User: The target is bacterial arsenate reductase: MNVTLWHNPGCGSSKNALDYLRDKGIEPTIYLYLKEKPDAAVLTQILTQLKAKPSDILRPKEKLGEDLGLYAEGVPEETILAAMAANAKLIQRPVAITDKGAVIARPKTKIDEIL

The starting nanobody, numbered sequentially along its chain, is: DVQLVESGGGLVQPGGSLRLSCAASGFTSRIKPMGWFRQAPGKEREFIGSIIWSSGSTFYAVSEKGRFTISRDNSKNTLYLQMNSLRPEDTAVYYCAAIIRLTERRSRMYWGQGTLVTVSS

Modelled complex:
């Protein structure tokens, strides 16, 4: 079973998802998205796998998101995508990916849907 | 009530440059970011980039890297778009947009009426 995890080591939810996979005997491929800084094409691919739109994976209540106006009424999805491609810290985590699909592992047990 | 008025559009030859302006009036002290969009004939509206009004920090759609520059003049409440190395596919109506804080918890995007840029020999 090949699992990729979009991981932030400084995030509790991300660490919990990693531990959950390891407790099941699964060692995921770690994608450190904050260092890798996925571009719009990579983000579009993951959004397809998540069956989600850019606003669905935007972190809520971030100062940068407020400064960029990303939570305002009428903001096009393309603008949110461009903002996340330019500022990886705006991207919700963790994301788990298998050949069966992708989920935001909040809670970590959502990973079971794609195992 | 905020009003956004674009200007500077027109006919330009391929390889040429244009500078668009967007003058903001009304509740300008509540502007968060401002930005530029465009819509070519028969296509969906496309994001170009934006600027955080207070700090001057910018971000751009990847497709516009290197040819377009966003700036602002706080003293004139004016947003600019410098377009260089223009190509026929840059032909579009260019729109200014601003996000205005209505309350502490509510913001809304407002649009200008647009200015036409035609890139043609």
């Amino acid at each position: 079973m090949n699992v990729t995890l979009w991981h932030n080591p400084g995030c509790g939810s991300s660490k919990n998802a990693l531990d959950y996979l390891r407790d099941k005997g699964i060692e995921p491929t770690i994608y450190l998205y904050l260092k890798e800084k996925p571009d719009a094409a990579v983000l579009t691919q993951i959004l397809t796998q998540l069956k989600a739109k850019p606003s669905d994976i935007l972190r809520p209540k971030e100062k940068l998101g407020e400064d960029l106006g990303l939570y305002a009424e009428g903001v096009p999805e393309e603008t949110i995508l461009a903002a996340m491609a330019a500022n990886a810290k705006l991207i919700q985590r963790p994301v788990a990916i298998t050949d069966k699909g992708a989920v935001i592992a909040r809670p970590k047990t959502k990973i079971d849907e794609i195992l | 009530d905020v009003q956004l008025v674009e200007s500077g559009g027109g006919l330009v030859q391929p390889g040429g440059s244009l500078r668009l302006s967007c003058a903001a009036s009304g509740f300008t002290s509540r502007i968060k970011p401002m930005g530029w969009f465009r819509q070519a004939p028969g296509k969906e509206r496309e994001f170009i980039g934006s600027i955080i009004w207070s700090s001057g920090s910018t971000f751009y759609a990847v497709s516009e890297k290197g040819r377009f520059t966003i700036s602002r003049d706080n003293s004139k409440n004016t947003l600019y778009l410098q377009m260089n190395s223009l190509r026929p596919e840059d032909t579009a109506v260019y729109y200014c947009a601003a996000i205005i804080r209505l309350t502490e918890r509510r913001s809304r995007m407002y649009w200008g009426q647009g200015t036409l840029v035609t890139v043609s020999s």

All structures and binding outcomes here are computer predictions, not measurements.

What does I52W do as a first step?

Advisor: Computed binding goes down sharply. The binder's Ile52, in CDR2, rests against Asp67 and Leu68 on a target helix. With tryptophan there, no reliable complex is predicted, perhaps because the double ring is too large to sit beside that helix. The starting design remains the template, the best design so far, on which each substitution is made.

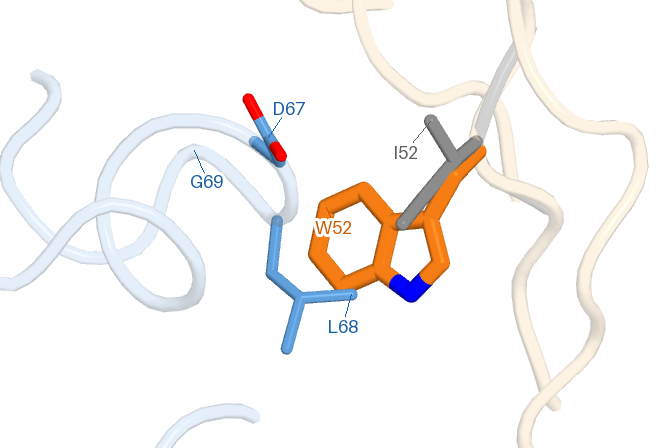
I52W is overlaid on the template's pose, with the old side chain in gray, the new one in orange, and target Asp67, Leu68 and Gly69 in blue. Dashes in these pictures mark polar contacts in a single prediction; a bond that most other predictions lack is treated as absent in the text.

User: What about K32Y, in CDR1?

Advisor: The predicted effect is negative. The binder's Lys32 only grazes the target's Glu66, yet the tyrosine variant has no dependable placement. Lysine's positive charge may be useful near this acidic residue even without close contact, and tyrosine cannot supply it.

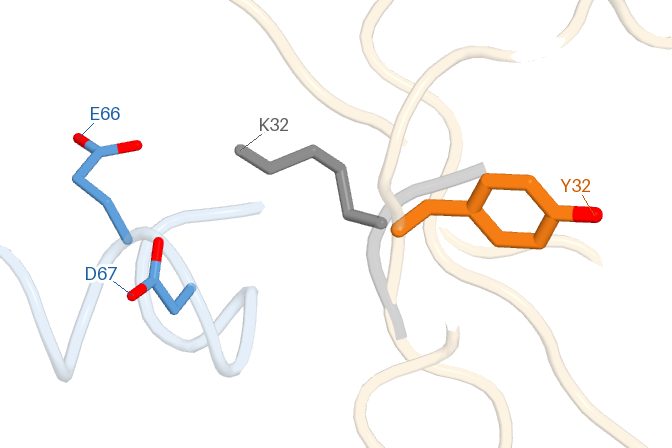
K32Y is shown beside target Glu66 and Asp67.

User: How does M109S fare in CDR3?

Advisor: It sends computed binding far down. The binder's Met109 forms a backbone-to-backbone hydrogen bond with the target's Glu73 and lies against Gly74 and Pro76 in the same loop. The serine variant cannot be placed with confidence. Serine has the same backbone groups, so the likely loss is the long, nonpolar side chain covering the loop.

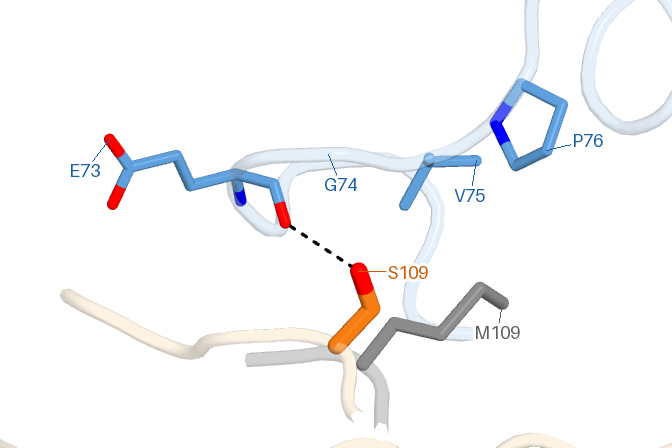
M109S appears with target Glu73, Gly74, Val75 and Pro76.

User: And P33H, in CDR1?

Advisor: Computed binding goes down. The binder's Pro33 touches the target's Leu68 and Gly69. Histidine still touches Leu68 and adds a hydrogen bond to its backbone, but gives up Gly69. The new bond apparently does not make up for putting a larger, polar ring here, so the template keeps proline.

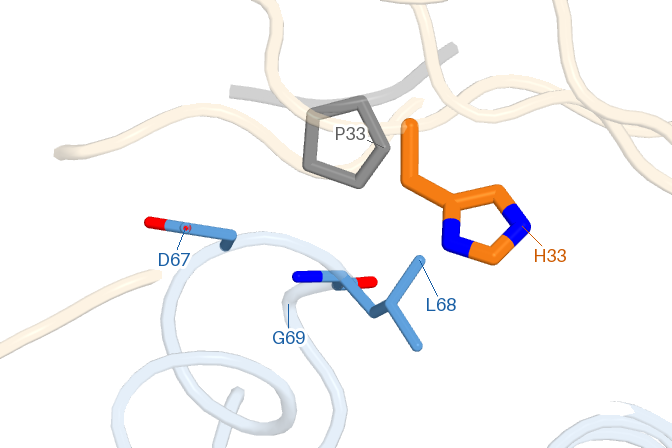
P33H is drawn near target Asp67, Leu68 and Gly69.

User: What happens with S107Y?

Advisor: This step has a strongly negative predicted effect. Ser107, in the binder's CDR3, sits against the target's Ala72 while its backbone hydrogen-bonds to that of Glu73. No convincing bound arrangement emerges with tyrosine. Backbone pairing brings the chains close together, which may leave little room for a ring.

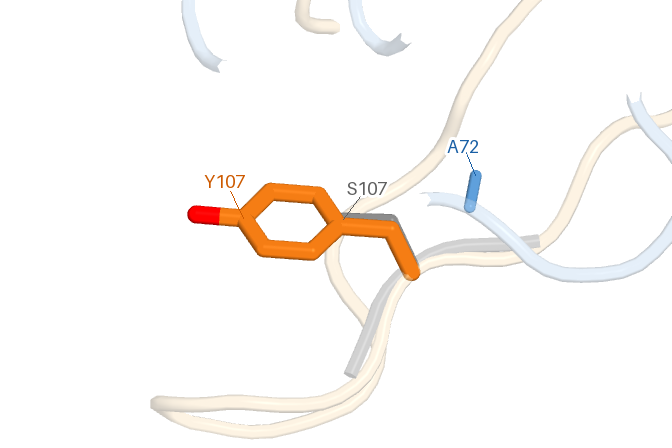
S107Y is shown next to target Ala72.

User: What does P33L give?

Advisor: The predicted effect is negative. Where proline meets the target's Leu68 and Gly69, leucine yields no trustworthy contacts to compare. It is nonpolar like proline but reaches farther, which suggests that matching the polarity is not enough if the size is off.

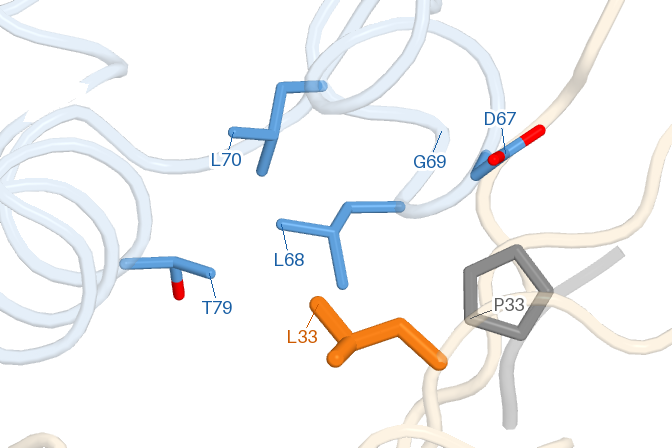
P33L appears among target Asp67, Leu68, Gly69, Leu70 and Thr79.

User: How about M109Y?

Advisor: Computed binding goes down steeply. Methionine's hold on the target's Glu73, Gly74 and Pro76 gives way to an uncertain docking. Tyrosine offers plenty of surface, but its rigid ring probably cannot follow the loop as a flexible chain can.

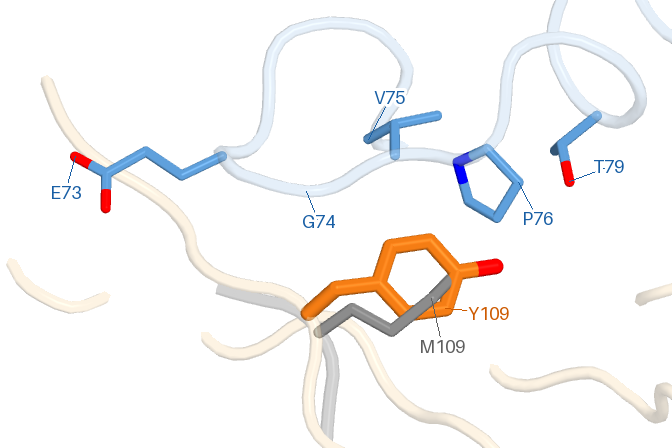
M109Y is drawn with target Glu73 through Pro76, and Thr79.

User: What is the result of S107F?

Advisor: The predicted effect is large and negative. Serine's contacts with the target's Ala72 and Glu73 have no reliable counterpart in this variant. Phenylalanine lacks tyrosine's hydroxyl and fares similarly, pointing to their shared bulk as the likely trouble.

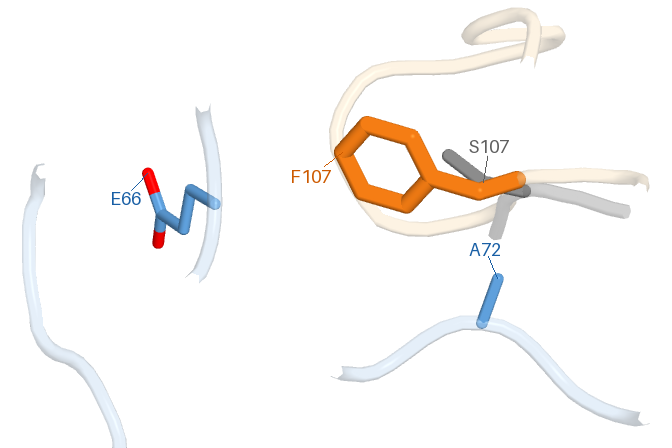
S107F is shown with target Glu66 and Ala72.

User: And I99L, also in CDR3?

Advisor: Computed binding goes down by a wide margin. The binder's Ile99 nestles against the target's Gly69 and Ala72, whereas the leucine variant finds no well-defined position. The two side chains are the same size, so shape may be what matters: isoleucine branches right beside the backbone, and leucine one carbon farther out.

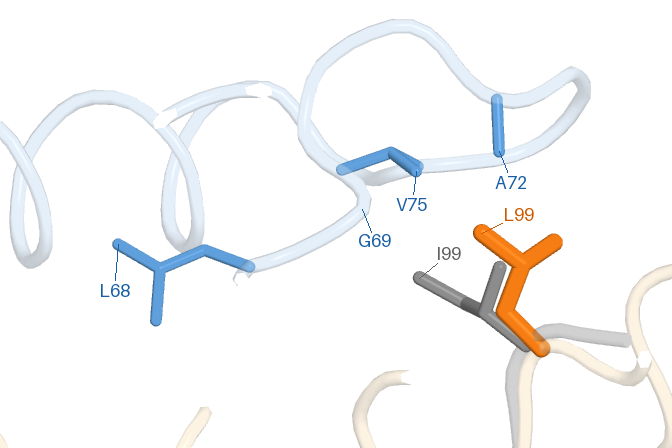
I99L is overlaid on the template's pose near target Leu68, Gly69, Ala72 and Val75.

User: What does F59E do in CDR2?

Advisor: Its predicted effect is negative. The binder's Phe59 covers a nonpolar patch formed by the target's helical residues Leu68, Ala82, Ala83 and Ala86. Glutamate trades that packing for a hydrogen bond to the target's Asn87. A polar link seems a poor replacement for a ring that shields these hydrophobic side chains from water.

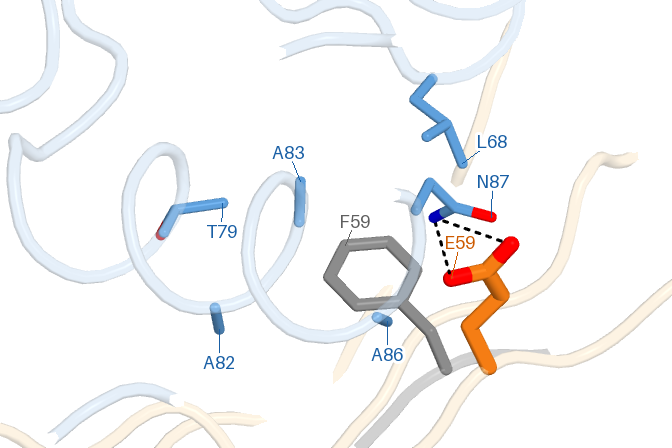
F59E appears with target Leu68, Thr79, Ala82, Ala83, Ala86 and Asn87.

User: How does R108E turn out?

Advisor: Computed binding goes a long way down. Arg108, in the binder's CDR3, forms a salt bridge with the target's Glu73, and the variant gives no credible complex. Reversing the charge removes that attraction and probably adds repulsion between the glutamates.

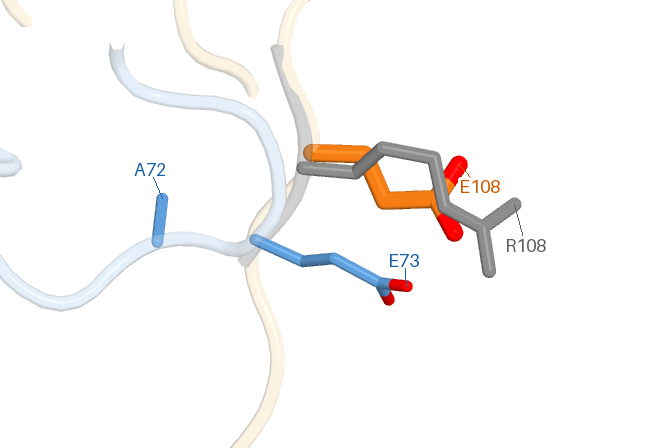
R108E is drawn beside target Ala72 and Glu73.

User: What about I99M?

Advisor: The substitution has a strongly negative predicted effect. Isoleucine's fit against the target's Gly69 and Ala72 is replaced by an unsettled placement. As with leucine, staying hydrophobic is not sufficient, which supports the idea that this spot favors isoleucine's compact branching.

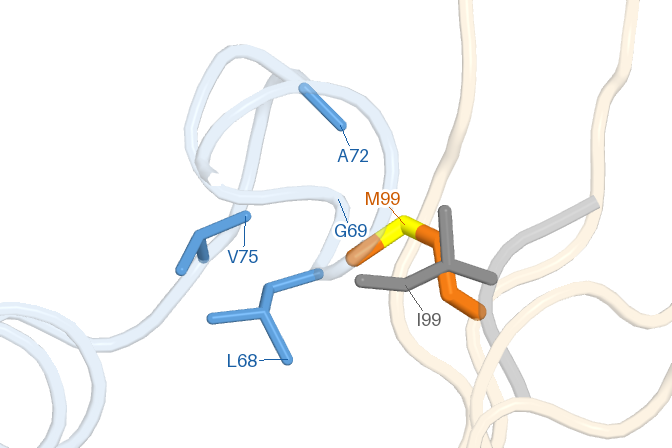
I99M is shown among target Leu68, Gly69, Ala72 and Val75.

User: And P33F?

Advisor: Computed binding goes down heavily. The variant has no secure position on the target, so a clash can only be inferred. Still, phenylalanine is bigger than histidine or leucine and does worse than either, consistent with limited space where proline meets the target's Leu68 and Gly69.

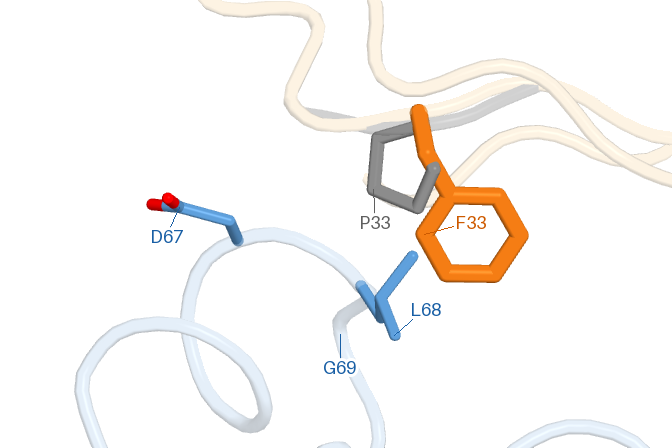
P33F is overlaid on the template's pose beside target Asp67, Leu68 and Gly69.

User: What comes of M109Q?

Advisor: The predicted effect is negative, though less so than with serine or tyrosine. Glutamine keeps the backbone hydrogen bond to the target's Glu73 but loses methionine's packing against Gly74 and Pro76. Its similar length and flexibility may preserve the pairing, while its polar amide suits that surface less well.

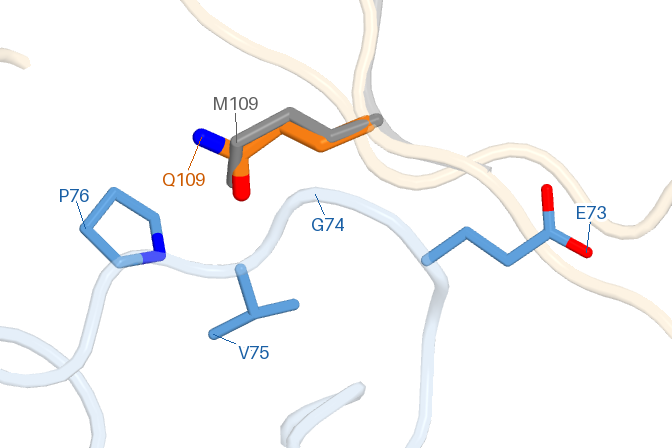
M109Q appears alongside target Glu73, Gly74, Val75 and Pro76.

User: How does R106N fare?

Advisor: Computed binding goes down greatly, so the template is still the starting design. Like Arg108, the binder's Arg106 makes a salt bridge to the target's Glu73. Asparagine is short and neutral, and no reliable complex is predicted with it. Losing charge and reach therefore seems costly even without a charge reversal.

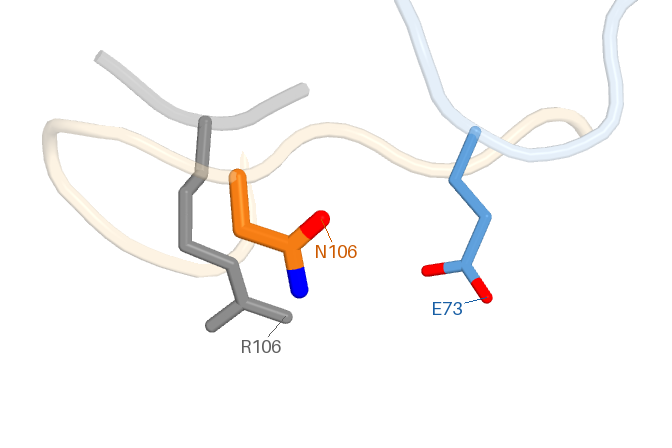
R106N is shown with target Glu73.

User: What does P33V do?

Advisor: Computed binding goes up, and this variant becomes the template. Valine keeps proline's contact with the target's Leu68 but not with Gly69. Elsewhere, the binder's Arg108 gains packing against the target's Glu73, while the binder's Ile52 loses touch with Leu68. These contacts do not clearly explain the gain. Valine may be small enough to fit where histidine, leucine and phenylalanine struggle, while freeing the backbone from proline's ring.

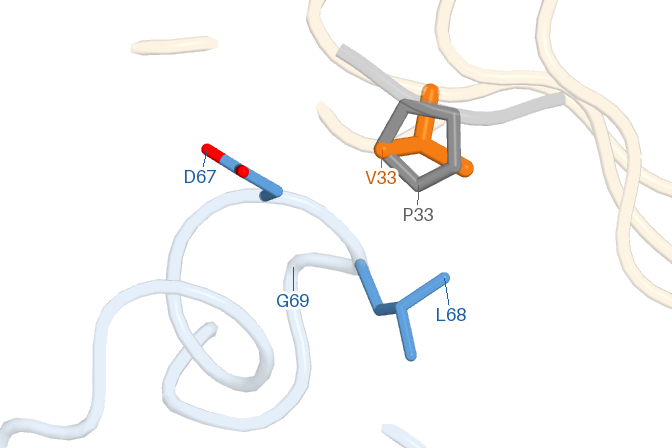
P33V is drawn near target Asp67, Leu68 and Gly69.

User: And I52N on that template?

Advisor: The predicted effect is positive, so the template now carries P33V+I52N. Before this step, the binder's Ile52 leans only on the target's Asp67. Asparagine instead hydrogen-bonds to that residue's backbone. A compact polar side chain seems to suit this part of the helix better than isoleucine or bulky tryptophan, although asparagine is tested only alongside Val33.

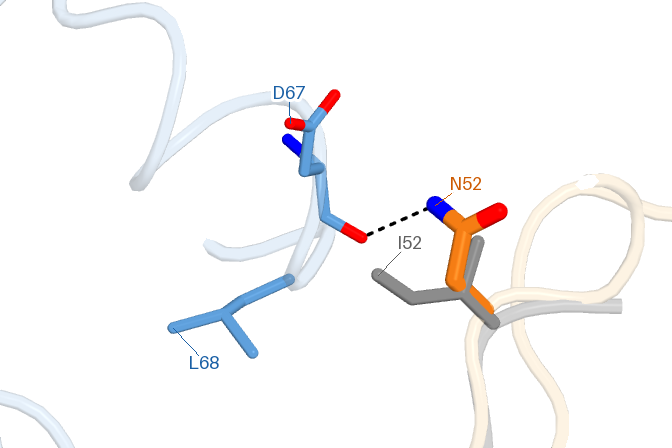
I52N appears beside target Asp67 and Leu68.

User: What happens with M109W?

Advisor: Computed binding goes down sharply, and the template keeps methionine. The binder's Met109 here pairs with the backbone of the target's Glu73 and lies along Gly74, Val75 and Pro76. Tryptophan retains all of this, reaches Ala72 and hydrogen-bonds to the backbone of Gly69. The binder's framework residues Phe37 and Arg45 also meet the target's Glu78, with Arg45 forming a salt bridge.

However, the binder's Asn52 loses its bond to the target's Asp67, and Ile99 of the binder comes away from Ala72. The large ring may shift the nanobody, adding contacts at the expense of more valuable ones.

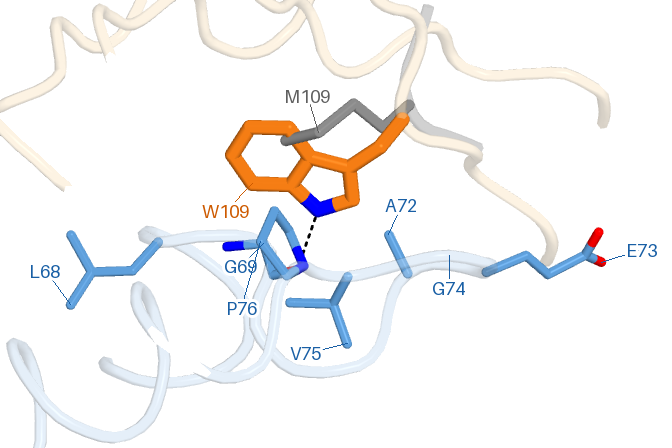
M109W is shown with target Leu68, Gly69 and Ala72 through Pro76.

User: Which design is best overall?

Advisor: It is P33V+I52N. Its computed binding is far above that of the starting design, and its interface is predicted with moderate confidence. Its sequence is: DVQLVESGGGLVQPGGSLRLSCAASGFTSRIKVMGWFRQAPGKEREFIGSINWSSGSTFYAVSEKGRFTISRDNSKNTLYLQMNSLRPEDTAVYYCAAIIRLTERRSRMYWGQGTLVTVSS

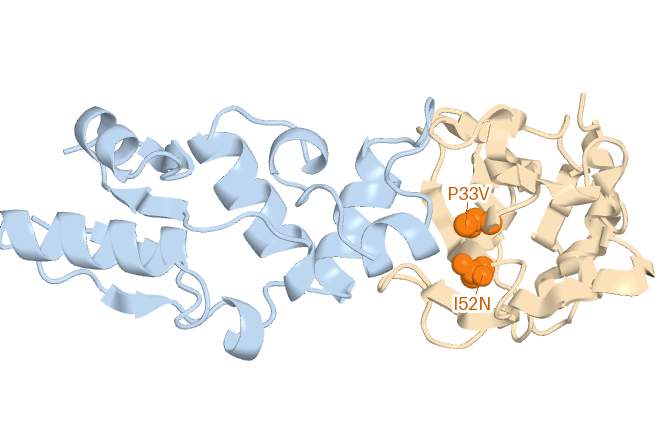
The whole final complex shows the target in pale blue and the binder in pale orange, with the side chains from P33V+I52N as orange spheres.

User: What does this target want from a binder?

Advisor: The predictions favor a CDR3 fitted closely to the target's loop residues from Gly69 to Pro76. The binder's Arg106 and Arg108 supply long, positive side chains for the target's Glu73, whose backbone pairs with the binder's Ser107 and Met109. Position 107 does best small, 109 flexible and nonpolar, and 99 as isoleucine.

Along the target's helices, the predictions favor a compact valine at binder position 33 against Leu68, asparagine at 52 for the Asp67 backbone, and phenylalanine at 59 over the leucine and alanine patch. They also favor lysine at 32, which forms a salt bridge with the target's Glu66 in the final design. In the binder's framework, Phe37 and Trp111 touch the target's Pro76, and Phe47 meets its Glu78 and Thr79, though no step tests these positions.

The predictions argue against aromatic rings at 33, 52, 107 and 109, polar replacements at 59 and 109, reshaping Ile99, and removing positive charge near the target's glutamates. An added hydrogen bond goes with better computed binding only where the important existing contacts survive.